Q: What is the starting design, and how does it sit on its target?

A: It is a 94-residue minibinder against a STAS domain-containing protein from Chromatiaceae. All structures and outcomes here are computed predictions, not measurements.

Target: MAIELSDSTLIARELLSVEEAETVLEWLIQHPRGQLDLTDCTHVHAASLQVLLAARPKISAWPRHAALADWLQAALLSEEHAPHV

Starting binder: GTRRLRIRTIFRADGEQIELDLTLEIDESGRARPVSQRFTRDEDADVDEGGVVRNSTVLEEDGEELRIESVIRLPSPERRRAVRDLLLWAMENQ

Backbone model:
Amino acid sequence: MAIELSDSTLIARELLSVEEAETVLEWLIQHPRGQLDLTDCTHVHAASLQVLLAARPKISAWPRHAALADWLQAALLSEEHAPHV
Amino acid sequence: GTRRLRIRTIFRADGEQIELDLTLEIDESGRARPVSQRFTRDEDADVDEGGVVRNSTVLEEDGEELRIESVIRLPSPERRRAVRDLLLWAMENQ
């Protein structure tokens, strides 16, 4: 399977496909403290990427694939809150 | 029942705008399929800069909506380029 779900972690292996996009979104809504383990993720369909950009889940492990990890970190960590106080 | 998921992403940076507007239909078995997809890229966009990604996700079922929105700011040129490349890569590899 491309994904494994638990109460605390969603593990994505190889591909986060269009078919997983809604599943990932639902899981994140139902598990507000949930985290994504992307260690073995090598490919992300645009629909799943858009879900990640919208939901901005916590990432427990970034992809081993260096270019993908760099891209996802730039996207998902870039809007880190910049408190003015 | 069936559900619809509409995801809209707008990237703006460095005179460029990229928009992805995707609607998925999810059947009762949980299978998702695209029912509309629009990808546009404007390399001569307005001068609105500062690097930003706006995301809107709407999940609809039986007349009820759940909406999630986010704004991601991209202050550095390196991050703007990385995010642009990610969006284009994701579109090319679907």

The binder's five strands and one helix rest against a largely helical surface. The strands cover the target's Val18 to Ile29 and Ala47 to Arg56, while the helix lies against its His43 to Leu49 and Leu68 to Leu77.

Q: The first round changes the binder's asparagine 55 to tyrosine, leucine 87 to phenylalanine and tryptophan 89 to leucine. What happens?

A: The set is predicted to be very harmful, and no reliable pose emerges. In the baseline, Asn55 rests on the target's Leu53 and Ala54, Leu87 grazes its Leu49 and Leu53, and Trp89 covers its His43, Val44, Leu68 and Trp71. No single mutation can be blamed.

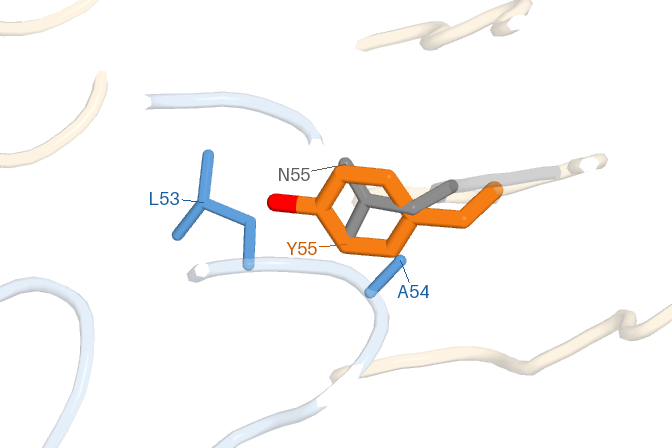
Asparagine 55 to tyrosine beside the target's Leu53 and Ala54, with the old side chain gray, the new orange and target residues blue. Throughout, dashed lines are the polar contacts of just the one model drawn; a bond that most other predictions lack is treated as absent in the text.

Q: What about isoleucine 72 to threonine, on strand 5?

A: Predicted binding diminishes sharply. Isoleucine packs against the target's Leu53 and Arg56. Threonine hydrogen-bonds to that arginine and touches the target's Ser78, but leaves Leu53, and packing elsewhere loosens. The polar bond apparently cannot replace the hydrophobic contact.

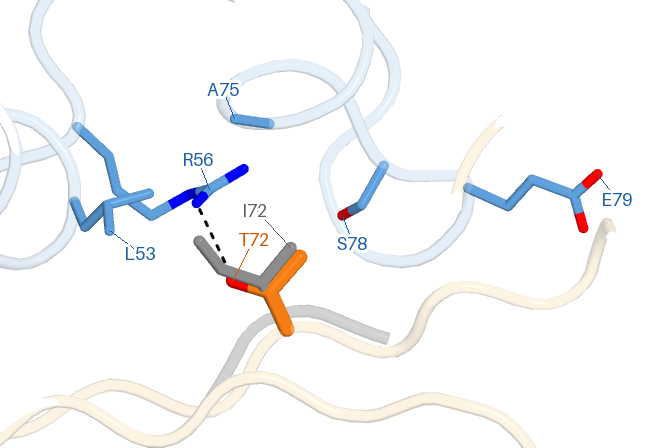
Isoleucine 72 to threonine, with the target's Leu53, Arg56 and Ser78.

Q: And tryptophan 89 to aspartate, in the helix?

A: This is a poorer predicted binder. Aspartate keeps only the target's Trp71, losing His43, Val44 and Leu68. A short, charged side chain probably cannot cover this broad, mostly nonpolar patch.

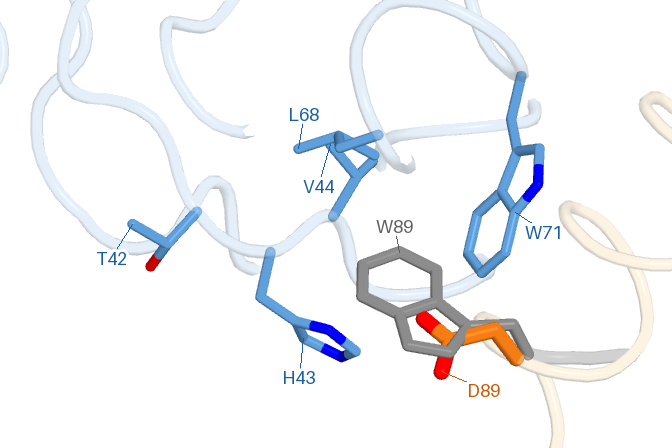
Tryptophan 89 to aspartate, with the target's His43, Val44, Leu68 and Trp71.

Q: How do leucine 20 to histidine, leucine 59 to methionine and leucine 66 to isoleucine fare together?

A: They are predicted to diminish binding greatly, leaving the placement uncertain. Baseline Leu20 packs against the target's Gln50 and makes a backbone hydrogen bond to it, Leu59 brushes its Glu22, and Leu66 meets its Ile29. The three effects cannot be separated.

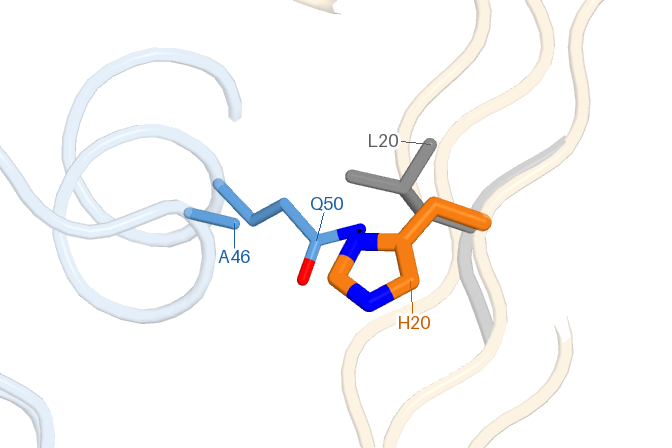
Leucine 20 to histidine, with the target's Ala46 and Gln50.

Q: What of asparagine 55 to leucine, arginine 79 to tyrosine and leucine 86 to histidine?

A: The result is a far poorer predicted binder, with no dependable pose. Besides Asn55, it replaces Arg79, which hydrogen-bonds to the target's backbone at Ala74 and Leu77, and Leu86, which nestles among the target's Leu49, Trp71 and Leu72. Polar histidine may suit that pocket badly, though it is not tested alone.

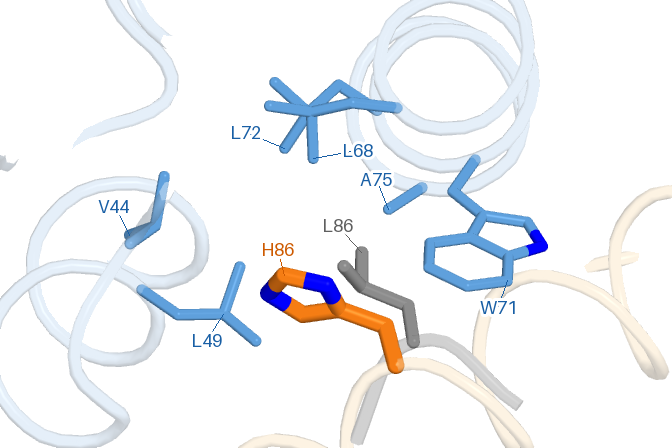
Leucine 86 to histidine, overlaid on the baseline pose, with the target's Leu49, Trp71 and Leu72.

Q: Suppose isoleucine 7 goes to arginine, arginine 79 to alanine and tryptophan 89 to tyrosine?

A: That is predicted to be very harmful. Arg7 keeps the target's Gln50 but trades its Ala47 for a salt bridge to its Glu22, which the binder's Arg3 gives up. Ala79 loses arginine's hydrogen bonds. Tyr89 bonds to the target's Val44 backbone but misses its Leu68. Packing on the target's Ile29 also goes, so the losses plausibly outweigh the new bonds.

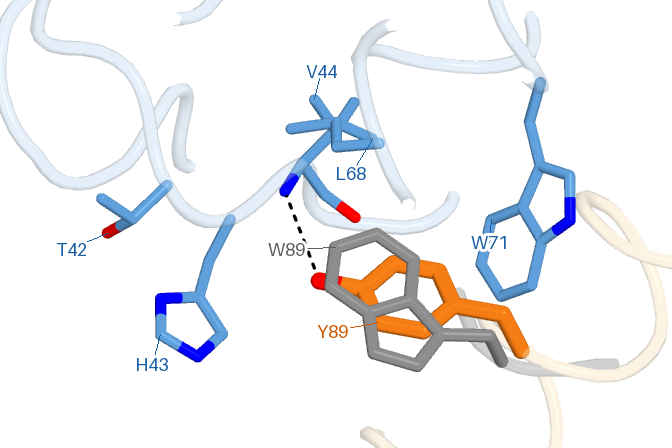
Tryptophan 89 to tyrosine, with the target's His43, Val44, Leu68 and Trp71.

Q: What does asparagine 93 to threonine do, in the tail?

A: It diminishes predicted binding. Asparagine has no lasting contact, whereas Thr93 makes a backbone hydrogen bond with the target's His45. The binder's Ile68 slips off the target's Ala54, but the contacts offer no clear explanation.

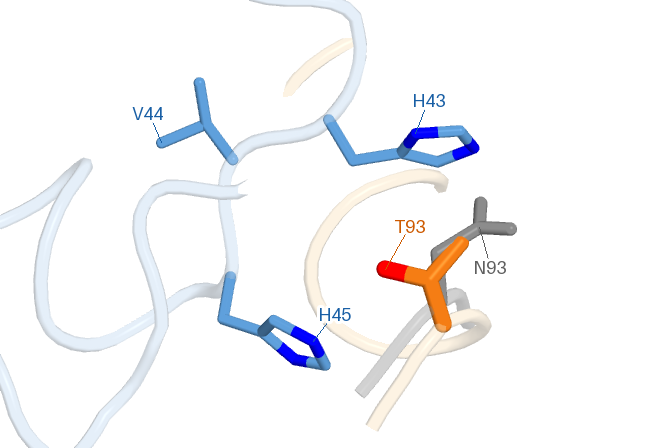
Asparagine 93 to threonine, with the target's His43, Val44 and His45.

Q: How about leucine 5 to tyrosine, isoleucine 72 to valine and alanine 90 to lysine?

A: Predicted binding drops steeply, and no trustworthy pose remains. Baseline Leu5 lies on the target's Glu22 and Leu25, Ile72 on its Leu53 and Arg56, and Ala90 on its Ala46. Long, charged lysine might fit poorly there, but any of the three could be responsible.

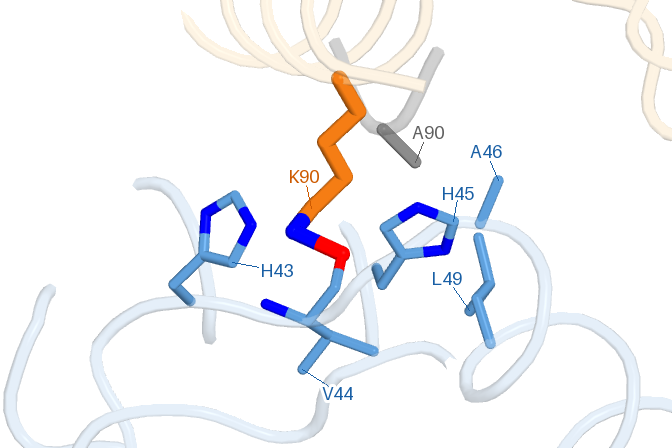
Alanine 90 to lysine, with the target's His45, Ala46 and Leu49.

Q: And leucine 74 to phenylalanine, in a loop?

A: It is predicted to be harmful. Leucine only skims the target's Ala74. Phenylalanine reaches the target's Ala75, but the binder's Asn55 leaves Leu53 and its Trp89 leaves Val44 on the target. The ring may nudge the binder out of position.

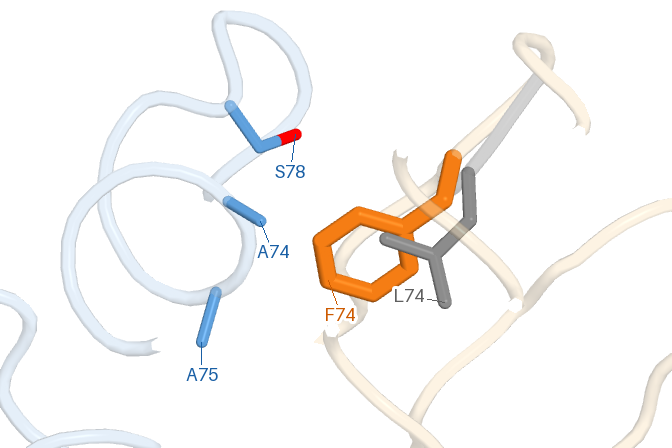
Leucine 74 to phenylalanine, with the target's Ala74, Ala75 and Ser78.

Q: What follows from isoleucine 10 to threonine, glutamine 37 to arginine and tryptophan 89 to tyrosine?

A: A much poorer predicted binder, which cannot be placed with confidence. Only Trp89 among the three steadily touches the target in the baseline, making its loss a suspect, though the others could affect the fold.

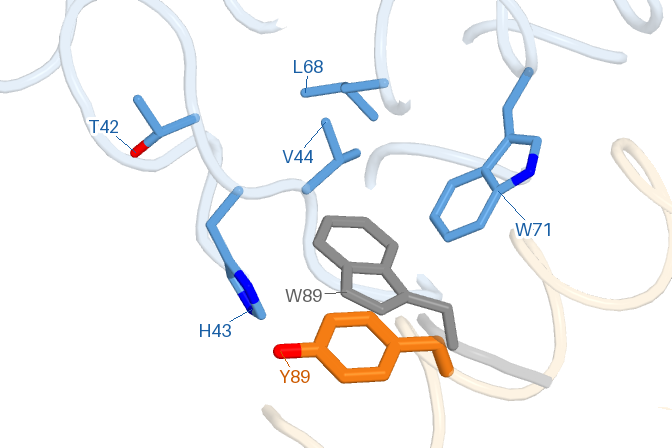
Tryptophan 89 to tyrosine, overlaid on the baseline pose, with the target's His43, Val44, Leu68 and Trp71.

Q: What about valine 83 to leucine, in the helix?

A: The mutation is predicted to diminish binding. Valine sits on the target's Ala74 and Ala75; leucine keeps only Ala75, and the binder's Asn55 and Ile68 lose packing. The longer side chain may prop the surfaces apart.

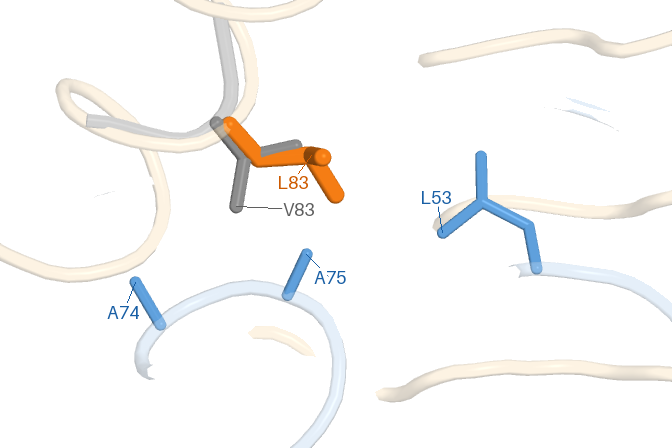
Valine 83 to leucine, with the target's Leu53, Ala74 and Ala75.

Q: And leucine 5 to phenylalanine, arginine 8 to valine and arginine 73 to glutamate?

A: Together they make a poorer predicted binder. Phe5 keeps the target's Leu25 but loses its Glu22. Binder position 8 still grazes the target's Gln50, while position 73 loses a faint contact with the target's Glu79. Charge repulsion there could contribute, but the cause is unresolved.

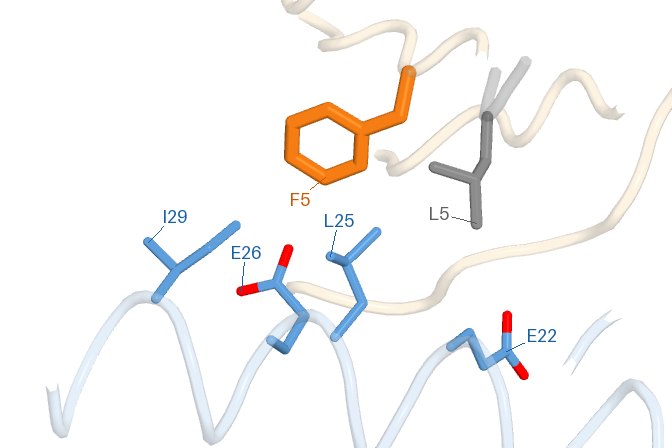
Leucine 5 to phenylalanine, with the target's Glu22, Leu25 and Glu26.

Q: How does leucine 22 to isoleucine fare, on strand 2?

A: It is predicted to be helpful and joins the baseline. Both side chains pack against the target's Ala47, so the contacts do not explain the gain. Isoleucine's branching near the backbone generally suits strands, which may matter.

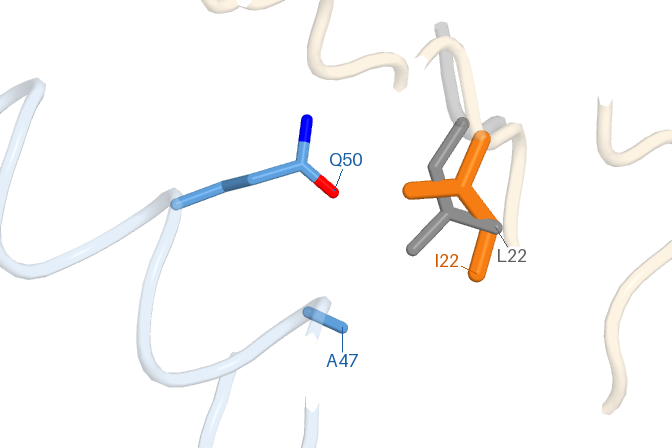
Leucine 22 to isoleucine, with the target's Ala47 and Gln50.

Q: And isoleucine 7 to leucine, on strand 1?

A: This boosts predicted binding and is carried forward too. In the current baseline, Ile7 holds only the target's Gln50, through packing and a backbone hydrogen bond. Leucine keeps both and regains the target's Ala47, perhaps through a better-fitting shape. Elsewhere the binder's Thr57 meets the target's Leu25, and several hydrogen bonds rearrange.

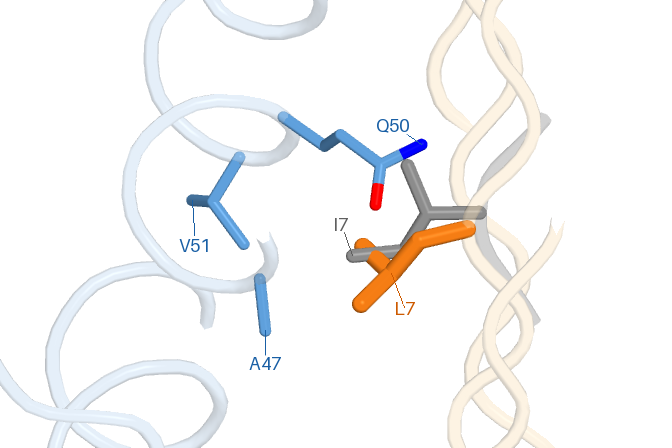
Isoleucine 7 to leucine, with the target's Ala47, Gln50 and Val51.

Q: What does leucine 86 to glycine do, in the helix?

A: It is predicted to be harmful, so leucine stays. Glycine scarcely reaches the target's Leu49 and Trp71 and loses its Leu72, despite new contacts elsewhere with the target's Glu19 and Ala47. It probably leaves the hydrophobic pocket empty and may loosen the helix.

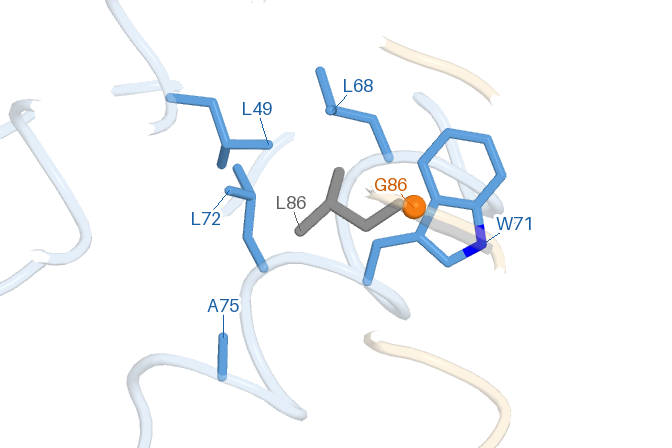
Leucine 86 to glycine, with the target's Leu49, Trp71 and Leu72.

Q: What about isoleucine 68 to valine, aspartate 85 to asparagine and alanine 90 to valine?

A: The combination is a better predicted binder and becomes the baseline. Val68 keeps the target's Ile29 and Ala54 and adds its Leu25 and Ala55. Asn85 stays on the target's Trp71, now uncharged, and Val90 extends from the target's Ala46 to its Leu49. Closer nonpolar packing is a plausible reason, though the credit cannot be divided.

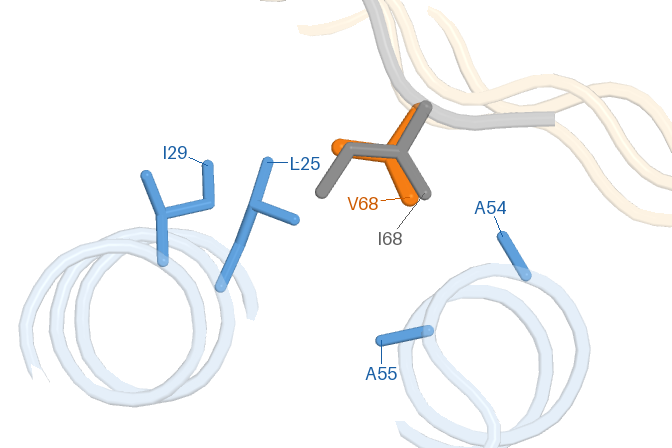
Isoleucine 68 to valine, with the target's Leu25, Ile29, Ala54 and Ala55.

Q: Which design is best overall?

A: That last one, carrying Leu7, Ile22, Val68, Asn85 and Val90. It is a far better predicted binder than the start, with a confidently modelled interface.

Final binder: GTRRLRLRTIFRADGEQIELDITLEIDESGRARPVSQRFTRDEDADVDEGGVVRNSTVLEEDGEELRVESVIRLPSPERRRAVRNLLLWVMENQ

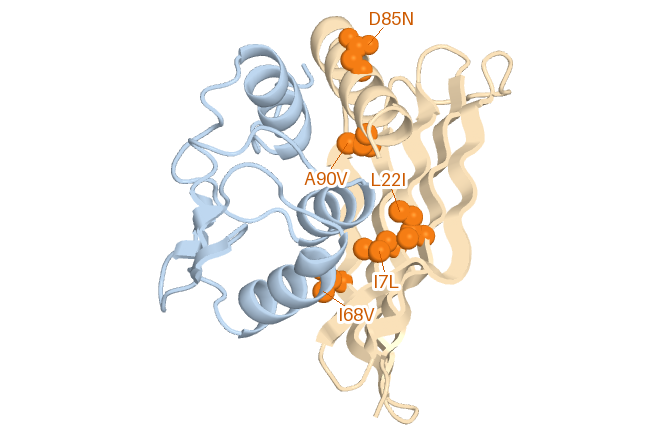
The final complex, with the target pale blue, the binder pale orange and the changed side chains as orange spheres.

Q: What does this target want from a binder?

A: The predictions favor closely fitted hydrophobic side chains. On the binder's helix, that means Leu86 in the target's Leu49, Trp71 and Leu72 pocket, large aromatic Trp89 across its His43, Leu68 and Trp71, and compact Val83 on its Ala74 and Ala75. On the strands, Leu7 and Ile22 suit the target's Ala47, and Ile72 its Leu53. Val68, Asn85 and Val90 are favored as a set.

The best design also keeps its polar anchors: Arg3 to the target's Glu22 and Glu26, Leu7, Thr9 and Leu20 to its Gln50, and Ser70 and Arg79 to its backbone, though none is tested alone for that role.

The predictions argue against shrinking binder positions 72, 86 or 89 or making them polar, and against adding bulk at 74 or 83. An extra hydrogen bond does not appear to repay lost packing.